# An antibody Fv against the KhpB N-terminal domain

An arginine in a loop between a helix and a strand marked the centre of the binding site. It belonged to the target, a bacterial RNA-binding protein KhpB N-terminal domain-containing protein, and the binder facing it was an antibody Fv.

Target sequence: MSPKFSIEIEGQTVEEAIKKALKELKASRDKVKIEVVSEEEKGLFGMPGAKPAKVRVSLKKDKENT

Starting Fv: VH: QVQLVQSGAEVKKPGSSVKVSCKASGGSIDDFIVSWVRQAPGQGLEWMGWIEPVVDKTNYAQKFQGRVIITADESSNTAYMELNSLKSEDTAVYYCAKNLIVYSGTYIDPSFGSLGIWGQGTMVTVSS VL: DIVLTQTPLSLPVSLGDQASISCRSSQSLLDSDGDNNLHWYLQKPGQSPKLLIYKASNRASGVPDRFSGSGSGTDFTLKISRVEAEDLGVYFCSQYDSSGRRTFGAGTKLELK

Predicted starting complex, target first:
Amino acid sequence: MSPKFSIEIEGQTVEEAIKKALKELKASRDKVKIEVVSEEEKGLFGMPGAKPAKVRVSLKKDKENT
Amino acid sequence: QVQLVQSGAEVKKPGSSVKVSCKASGGSIDDFIVSWVRQAPGQGLEWMGWIEPVVDKTNYAQKFQGRVIITADESSNTAYMELNSLKSEDTAVYYCAKNLIVYSGTYIDPSFGSLGIWGQGTMVTVSS
Amino acid sequence: DIVLTQTPLSLPVSLGDQASISCRSSQSLLDSDGDNNLHWYLQKPGQSPKLLIYKASNRASGVPDRFSGSGSGTDFTLKISRVEAEDLGVYFCSQYDSSGRRTFGAGTKLELK
Repeated sequence: MSPKFSIEIEGQTVEEAIKKALKELKASRDKVKIEVVSEEEKGLFGMPGAKPAKVRVSLKKDKENT
Repeated sequence: QVQLVQSGAEVKKPGSSVKVSCKASGGSIDDFIVSWVRQAPGQGLEWMGWIEPVVDKTNYAQKFQGRVIITADESSNTAYMELNSLKSEDTAVYYCAKNLIVYSGTYIDPSFGSLGIWGQGTMVTVSS
Repeated sequence: DIVLTQTPLSLPVSLGDQASISCRSSQSLLDSDGDNNLHWYLQKPGQSPKLLIYKASNRASGVPDRFSGSGSGTDFTLKISRVEAEDLGVYFCSQYDSSGRRTFGAGTKLELK
């Protein structure tokens, strides 16, 4: 069987990371599974060095296309 | 907090088209799926379709396939529903709505099937 | 398409009554994750519908706890423990299937006797 189609992507927020993943997979939200690997944390003053959000997004597997 | 504001009422002749707008505020239209639901006077709710704007992907109810076009414009933060070849039975209030998204620590539950925020509705009257 | 049948279509009540509304689905709404994809909306006169209950039993934000949803598979119930004037209107059940399509029940009008 083909490799699982999933990606891990970072963003400033969970929402941004999801949108990046959807664009990369070219898939709508109803066709993916979304796992939050880590939520964003703002650093002091919201500066670079804050902990970014990371999500793991994979295409839902269904029957092979017939 | 996201709010959806729709365009004003329209009166149309049979055979023409209508394009209803749905402007989001308090959030980006790319952050959610926009669904369209209509309600004829005194009747129930009828789903027409939805769009995932960030990937420009649509799903249409079979009844409206070929007559409905749902689009989104990221720059104006607005979704649109265009219904062509109007008939008198298309007289209805047309609603846009946003899906509910529930975040939990490890998983996001999109609650994709539930419509958490609705626009105010747009009355479209089709009469000769 | 999945057909949702609501009963009753009209439910006259007095304020303070308990109310119960049924929604029956032509197919099971239980998905592979164990969620029942059945949702309830209230539409008050002259207003847009508002989400009350999602996935059979979860109250949406701001919905009073006098509203409760129950059921699984094909049979679902919405209960209002003590009806208040602001609860009057039309209640719709709705489902979202695995193909991304949605249907609604015909509605139940909750009205004063």

All structures and changes in binding were computational predictions, and none was checked by experiment. Residues were numbered sequentially along each chain, without an antibody numbering scheme. Each candidate was made from, and compared with, the best design so far, called the baseline.

In the starting model, that arginine, target R29, formed a salt bridge with heavy-chain E52. Heavy-chain V54 rested on the target helix, while CDR-H3 made backbone hydrogen bonds to the strand at target I34 and V36.

## Around the arginine and the helix

With heavy-chain E52D+Y107W, predicted affinity increased, and this candidate became the baseline. The shorter aspartate kept both the salt bridge to target R29 and the hydrogen bond to its backbone. Where the tyrosine had lain against target E35 alone, the tryptophan covered K33, I34 and E35. The broader ring offered a plausible explanation, although the edits were not tested separately.

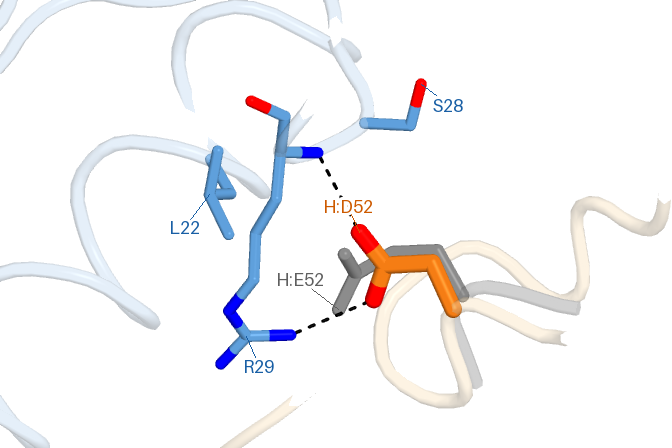
Heavy-chain E52D is shown with the old side chain in gray, the new one in orange, and target L22, S28 and R29 in blue. Only one of the repeated predictions is pictured each time, with dashes for its possible hydrogen bonds; the text goes by what most predictions agree on, which may be fewer bonds.

Heavy-chain D52N was predicted to bind far more weakly and was discarded. The aspartate had touched target S28 and paired with R29, whereas the asparagine variant could not be placed reliably on the target. Asparagine has nearly the same shape as aspartate but no charge, so this single edit suggested that the negative charge facing the arginine was critical.

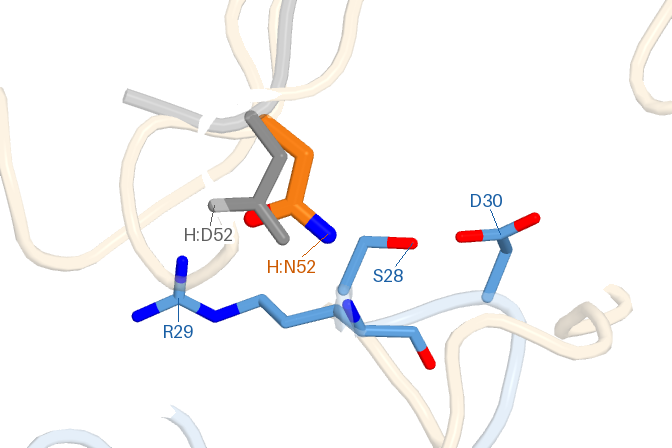
Heavy-chain D52N, laid onto the earlier design's pose, is shown with target S28, R29 and D30.

Heavy-chain D31S+F32L with light-chain D33R caused a large decrease in predicted affinity, and the baseline stood. Heavy-chain D31 had formed a salt bridge with target K19, as had light-chain D33 with target K33, while heavy-chain F32 had only grazed target R29. The candidate yielded no dependable complex. Removing one acid and reversing the charge of the other probably suited these lysines poorly, but no single edit could be blamed.

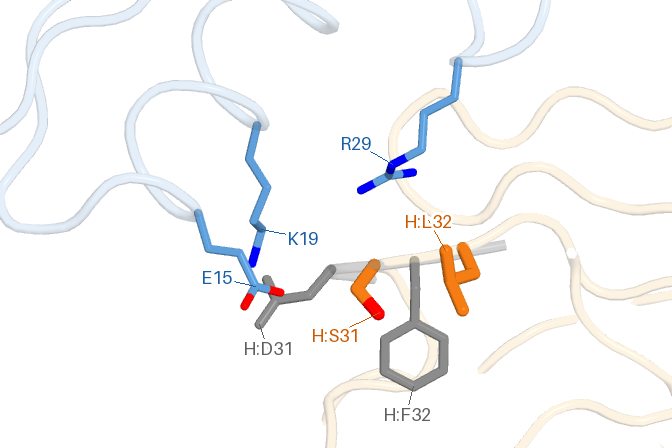
Heavy-chain D31S+F32L is shown with target E15, K19 and R29.

The modelled interface deteriorated sharply with heavy-chain V54Y+W107N, which was not kept. The valine had fitted against target K19, L22 and K23 on the helix, and the tryptophan had spanned target K33 to E35 on the strand. The new binding geometry was too uncertain to interpret. Added bulk at the helix, loss of the ring on the strand, or both could have been responsible.

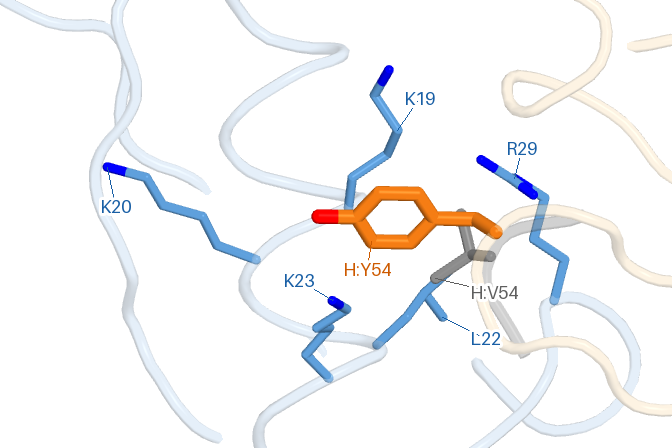
Heavy-chain V54Y is shown with target K19, K20, L22, K23 and R29.

## The CDR-H3 and CDR-H2 contacts

For heavy-chain S111N with light-chain A60F, predicted affinity decreased, and both edits were dropped. The serine had touched target D30, but the asparagine found no lasting partner. Light-chain position 60 made no persistent target contact as either alanine or phenylalanine. The salt bridge between light-chain D33 and target K33 also disappeared, suggesting a disturbance that spread beyond the edited residues.

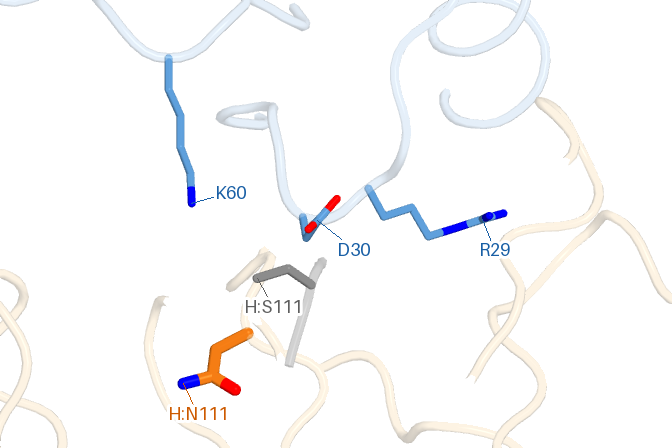
Heavy-chain S111N is shown with target R29, D30 and K60.

Heavy-chain T106P improved the modelled interface and was carried forward. The proline retained the backbone hydrogen bond with target V36 and added packing against E35, while heavy-chain S111 gained contact with target R29. Proline cannot donate a backbone hydrogen bond, but its carbonyl can still accept one. Its ring may also have held the loop in a shape suited to the strand.

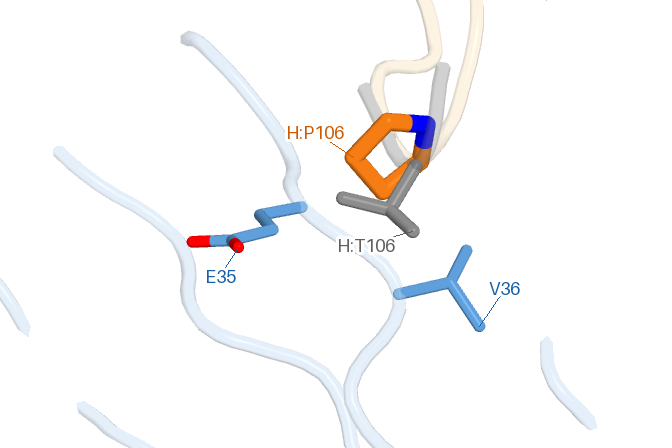
Heavy-chain T106P is shown with target E35 and V36.

On its own, heavy-chain V54Y was predicted to bind more weakly, so the valine stayed. The tyrosine still met target K19 and L22 but no longer K23, and neighbouring heavy-chain V55 lost contact with target A27. A contact gained between heavy-chain D31 and target E15 brought like charges together. A compact side chain appeared to fit this face of the helix better than a large ring.

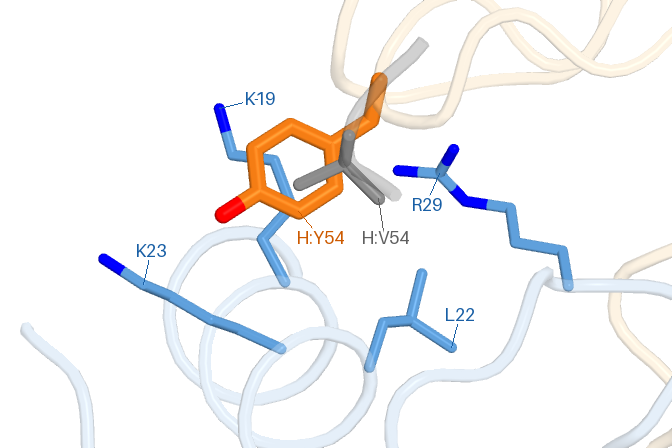
Heavy-chain V54Y is shown with target K19, L22, K23 and R29.

## The central loop and its flanks

Predicted affinity fell steeply for heavy-chain D52G+P110L with light-chain S32G, and the candidate was set aside. In the baseline, heavy-chain P110 lay against target R29 and I34, and light-chain S32 had no stable target contact. No trustworthy arrangement emerged after the edits. Glycine removed the carboxylate that paired with target R29, a likely cause given heavy-chain D52N, although the other edits may have contributed.

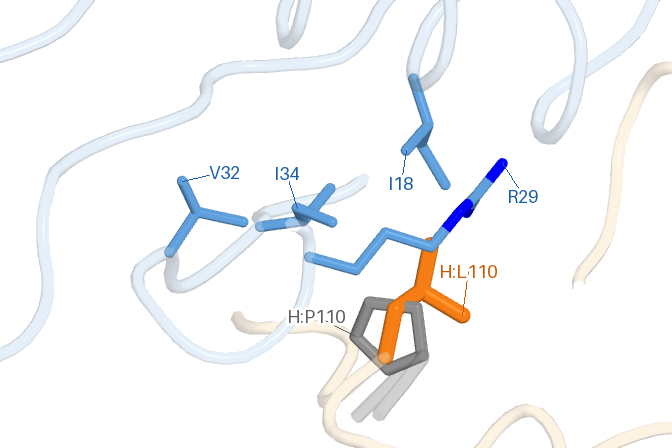
Heavy-chain P110L is shown with target I18, R29, V32 and I34.

Heavy-chain F32W+D52N+I108V was predicted to bind much more weakly and was rejected. The phenylalanine had been at the edge of target R29, the aspartate had paired with it, and the isoleucine had rested on target I34 and V36. Their replacements could not be located with confidence. Because heavy-chain D52N alone had already produced a large loss, this candidate revealed little about the other two edits.

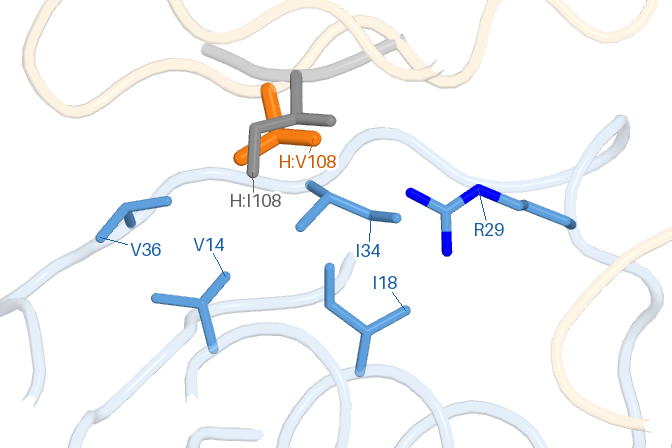
Heavy-chain I108V is shown with target V14, I18, R29, I34 and V36.

With heavy-chain S28V and light-chain Y96M, the modelled interface deteriorated, and neither edit was retained. Both serine and valine merely brushed target K19, and the methionine lost the tyrosine's faint contact with target D30. The clearer changes lay elsewhere: heavy-chain D30 lost a salt bridge to target K19, and heavy-chain P110 came away from target R29 and I34. These losses apparently outweighed a new backbone hydrogen bond between light-chain S98 and target K31.

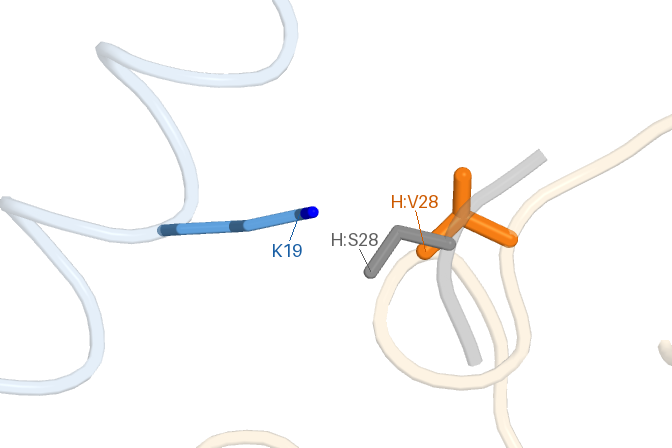
Heavy-chain S28V is shown with target K19.

Heavy-chain K57E+F112M+G116D was predicted to bind more tightly and became the baseline. The lysine had simply leaned on target S28. The glutamate kept that contact and formed a salt bridge with target K31, despite approaching the like-charged target D30. Heavy-chain positions 112 and 116 had no persistent target contact before or after. The charge reversal was therefore the most visible explanation, though it was never isolated.

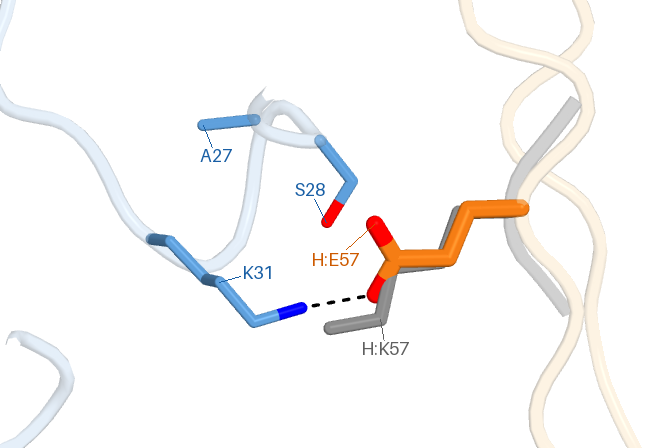
Heavy-chain K57E is shown with target A27, S28 and K31.

## The strand face and the interface rim

Heavy-chain P110I+L115F left predicted affinity essentially unchanged and was not adopted. The isoleucine met target R29 and I34, as the proline had, and neither residue at heavy-chain position 115 engaged the target steadily. Heavy-chain Y103 gained contact with target V36 without evident benefit.

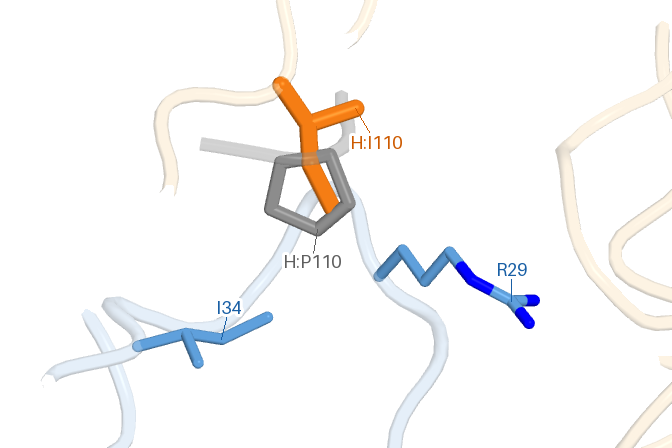
Heavy-chain P110I, from the paired edit, is shown with target R29 and I34.

Heavy-chain P110I alone was predicted to bind about as tightly as the baseline, which kept its proline. The contacts with target R29 and I34 were again preserved, and heavy-chain Y103 again reached target V36. The position seemed to accept either nonpolar side chain, with no particular need for the proline ring.

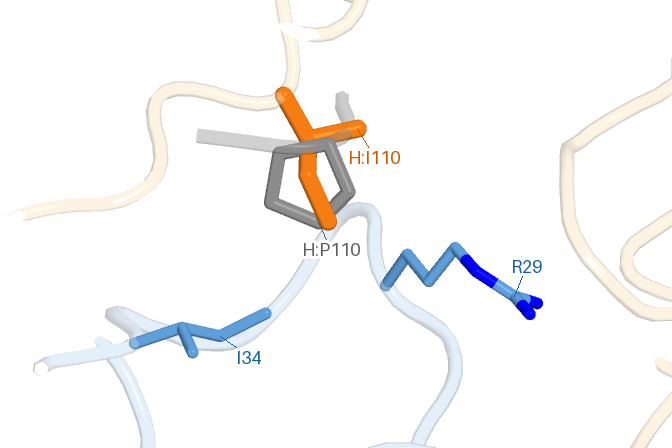
Heavy-chain P110I, as a single edit, is shown with target R29 and I34.

Heavy-chain D52Y+P106G+I108T made the modelled interface deteriorate severely and was discarded. No credible bound position was found, so any explanation rested on the old contacts. Tyrosine put a bulky neutral ring in place of the acid facing target R29. Glycine probably loosened the segment bonded to target V36, and threonine made a position that had touched target I34 and V36 more polar. Their effects could not be separated.

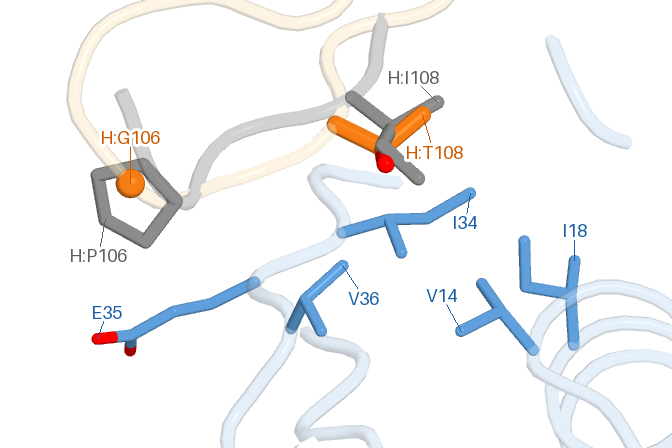
Heavy-chain P106G+I108T, laid onto the earlier design's pose, is shown with target V14, I18, I34, E35 and V36.

Predicted affinity held roughly level with heavy-chain I33A+S114A, and the baseline was retained. The isoleucine had contacted target R29 and D30, whereas its replacement scarcely reached R29. Heavy-chain position 114 had no lasting target contact in either form. Packing was lost between heavy-chain W50 and target D30, and between heavy-chain E57 and target S28. New backbone hydrogen bonds, linking heavy-chain F32 to target R29 and heavy-chain M112 to target D30, may have compensated.

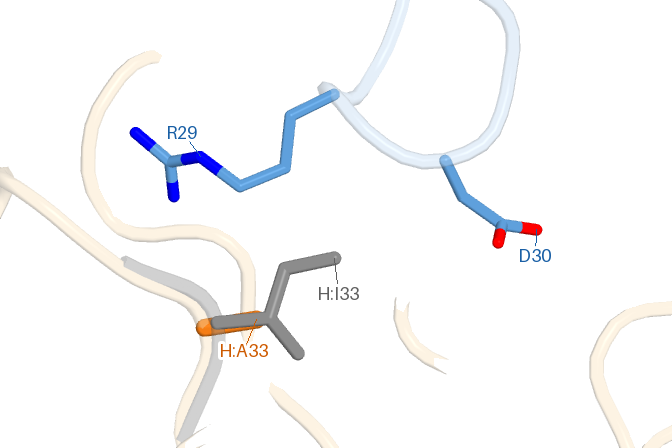
Heavy-chain I33A is shown with target R29 and D30.

Heavy-chain I33A+I108W with light-chain R102T increased predicted affinity, and all three edits entered the baseline. The tryptophan kept the isoleucine's backbone hydrogen bond to target I34 and its packing against I34 and V36, and it also reached V14, E15 and I18 on the target helix. The alanine gave up the contacts with target R29 and D30, and light-chain position 102 had no steady partner before or after.

Elsewhere, heavy-chain E57 gained a hydrogen bond to target S28, and heavy-chain Y103 met target V36 and hydrogen-bonded to E39. Fuller coverage of the largely hydrophobic surface between helix and strand was a reasonable explanation, but the tryptophan was not tested alone.

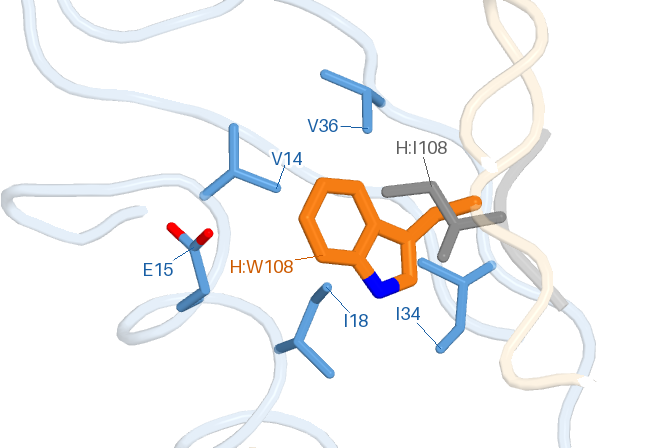
Heavy-chain I108W is shown with target V14, E15, I18, I34 and V36.

Light-chain S99D made no appreciable difference to predicted affinity and was not taken up. Neither serine nor aspartate held a stable contact with the target, so the added charge had no evident partner. Heavy-chain W107 lost its contact with target K33 at no apparent cost.

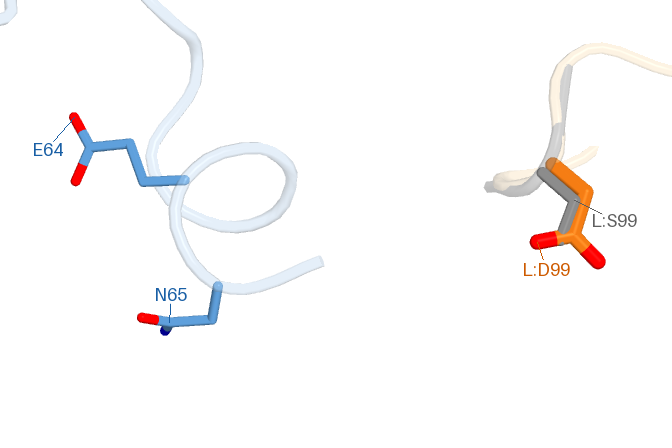
Light-chain S99D is shown with target E64 and N65.

## The whole interface

The best design carried heavy-chain I33A+E52D+K57E+T106P+Y107W+I108W+F112M+G116D and light-chain R102T. It was predicted to bind far more tightly than the starting Fv, and its interface was modelled with confidence.

Final Fv: VH: QVQLVQSGAEVKKPGSSVKVSCKASGGSIDDFAVSWVRQAPGQGLEWMGWIDPVVDETNYAQKFQGRVIITADESSNTAYMELNSLKSEDTAVYYCAKNLIVYSGPWWDPSMGSLDIWGQGTMVTVSS VL: DIVLTQTPLSLPVSLGDQASISCRSSQSLLDSDGDNNLHWYLQKPGQSPKLLIYKASNRASGVPDRFSGSGSGTDFTLKISRVEAEDLGVYFCSQYDSSGRTTFGAGTKLELK

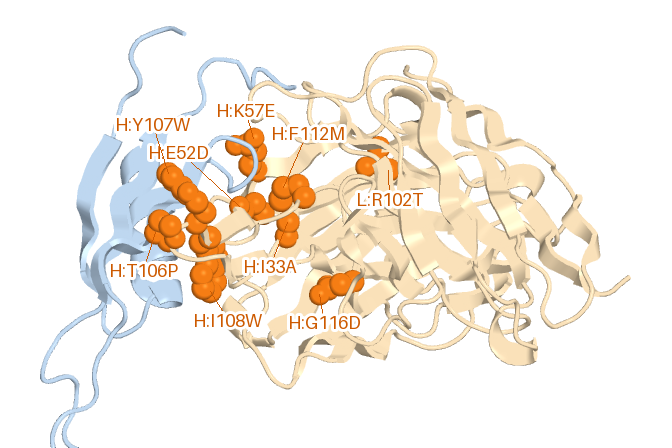
The final complex is shown with the target in pale blue, the binder in pale orange, and side chains that differ from the start as orange spheres.

The predictions most clearly favoured an acid at heavy-chain position 52, facing target R29. Glutamate and aspartate both formed the salt bridge, and every candidate without that charge fared far worse. The preferred design also matched target lysines with acids: heavy-chain D30 and D31 with K19, heavy-chain E57 with K31, and light-chain D33 with K33. An extra acid without a partner brought no gain.

Along the target strand, the predictions favoured backbone hydrogen bonding supported by proline at heavy-chain position 106. Tryptophans at heavy-chain positions 107 and 108 widened the contact, the latter spanning strand and helix, although each arrived with other edits. Heavy-chain position 54 preferred compact valine to tyrosine, and position 110 accepted proline or isoleucine. The changes to avoid were neutralising the arginine's partner, placing a bulky ring at heavy-chain position 54 and, on the weaker evidence of combined edits, removing the acids that faced lysines or putting small polar side chains against the strand.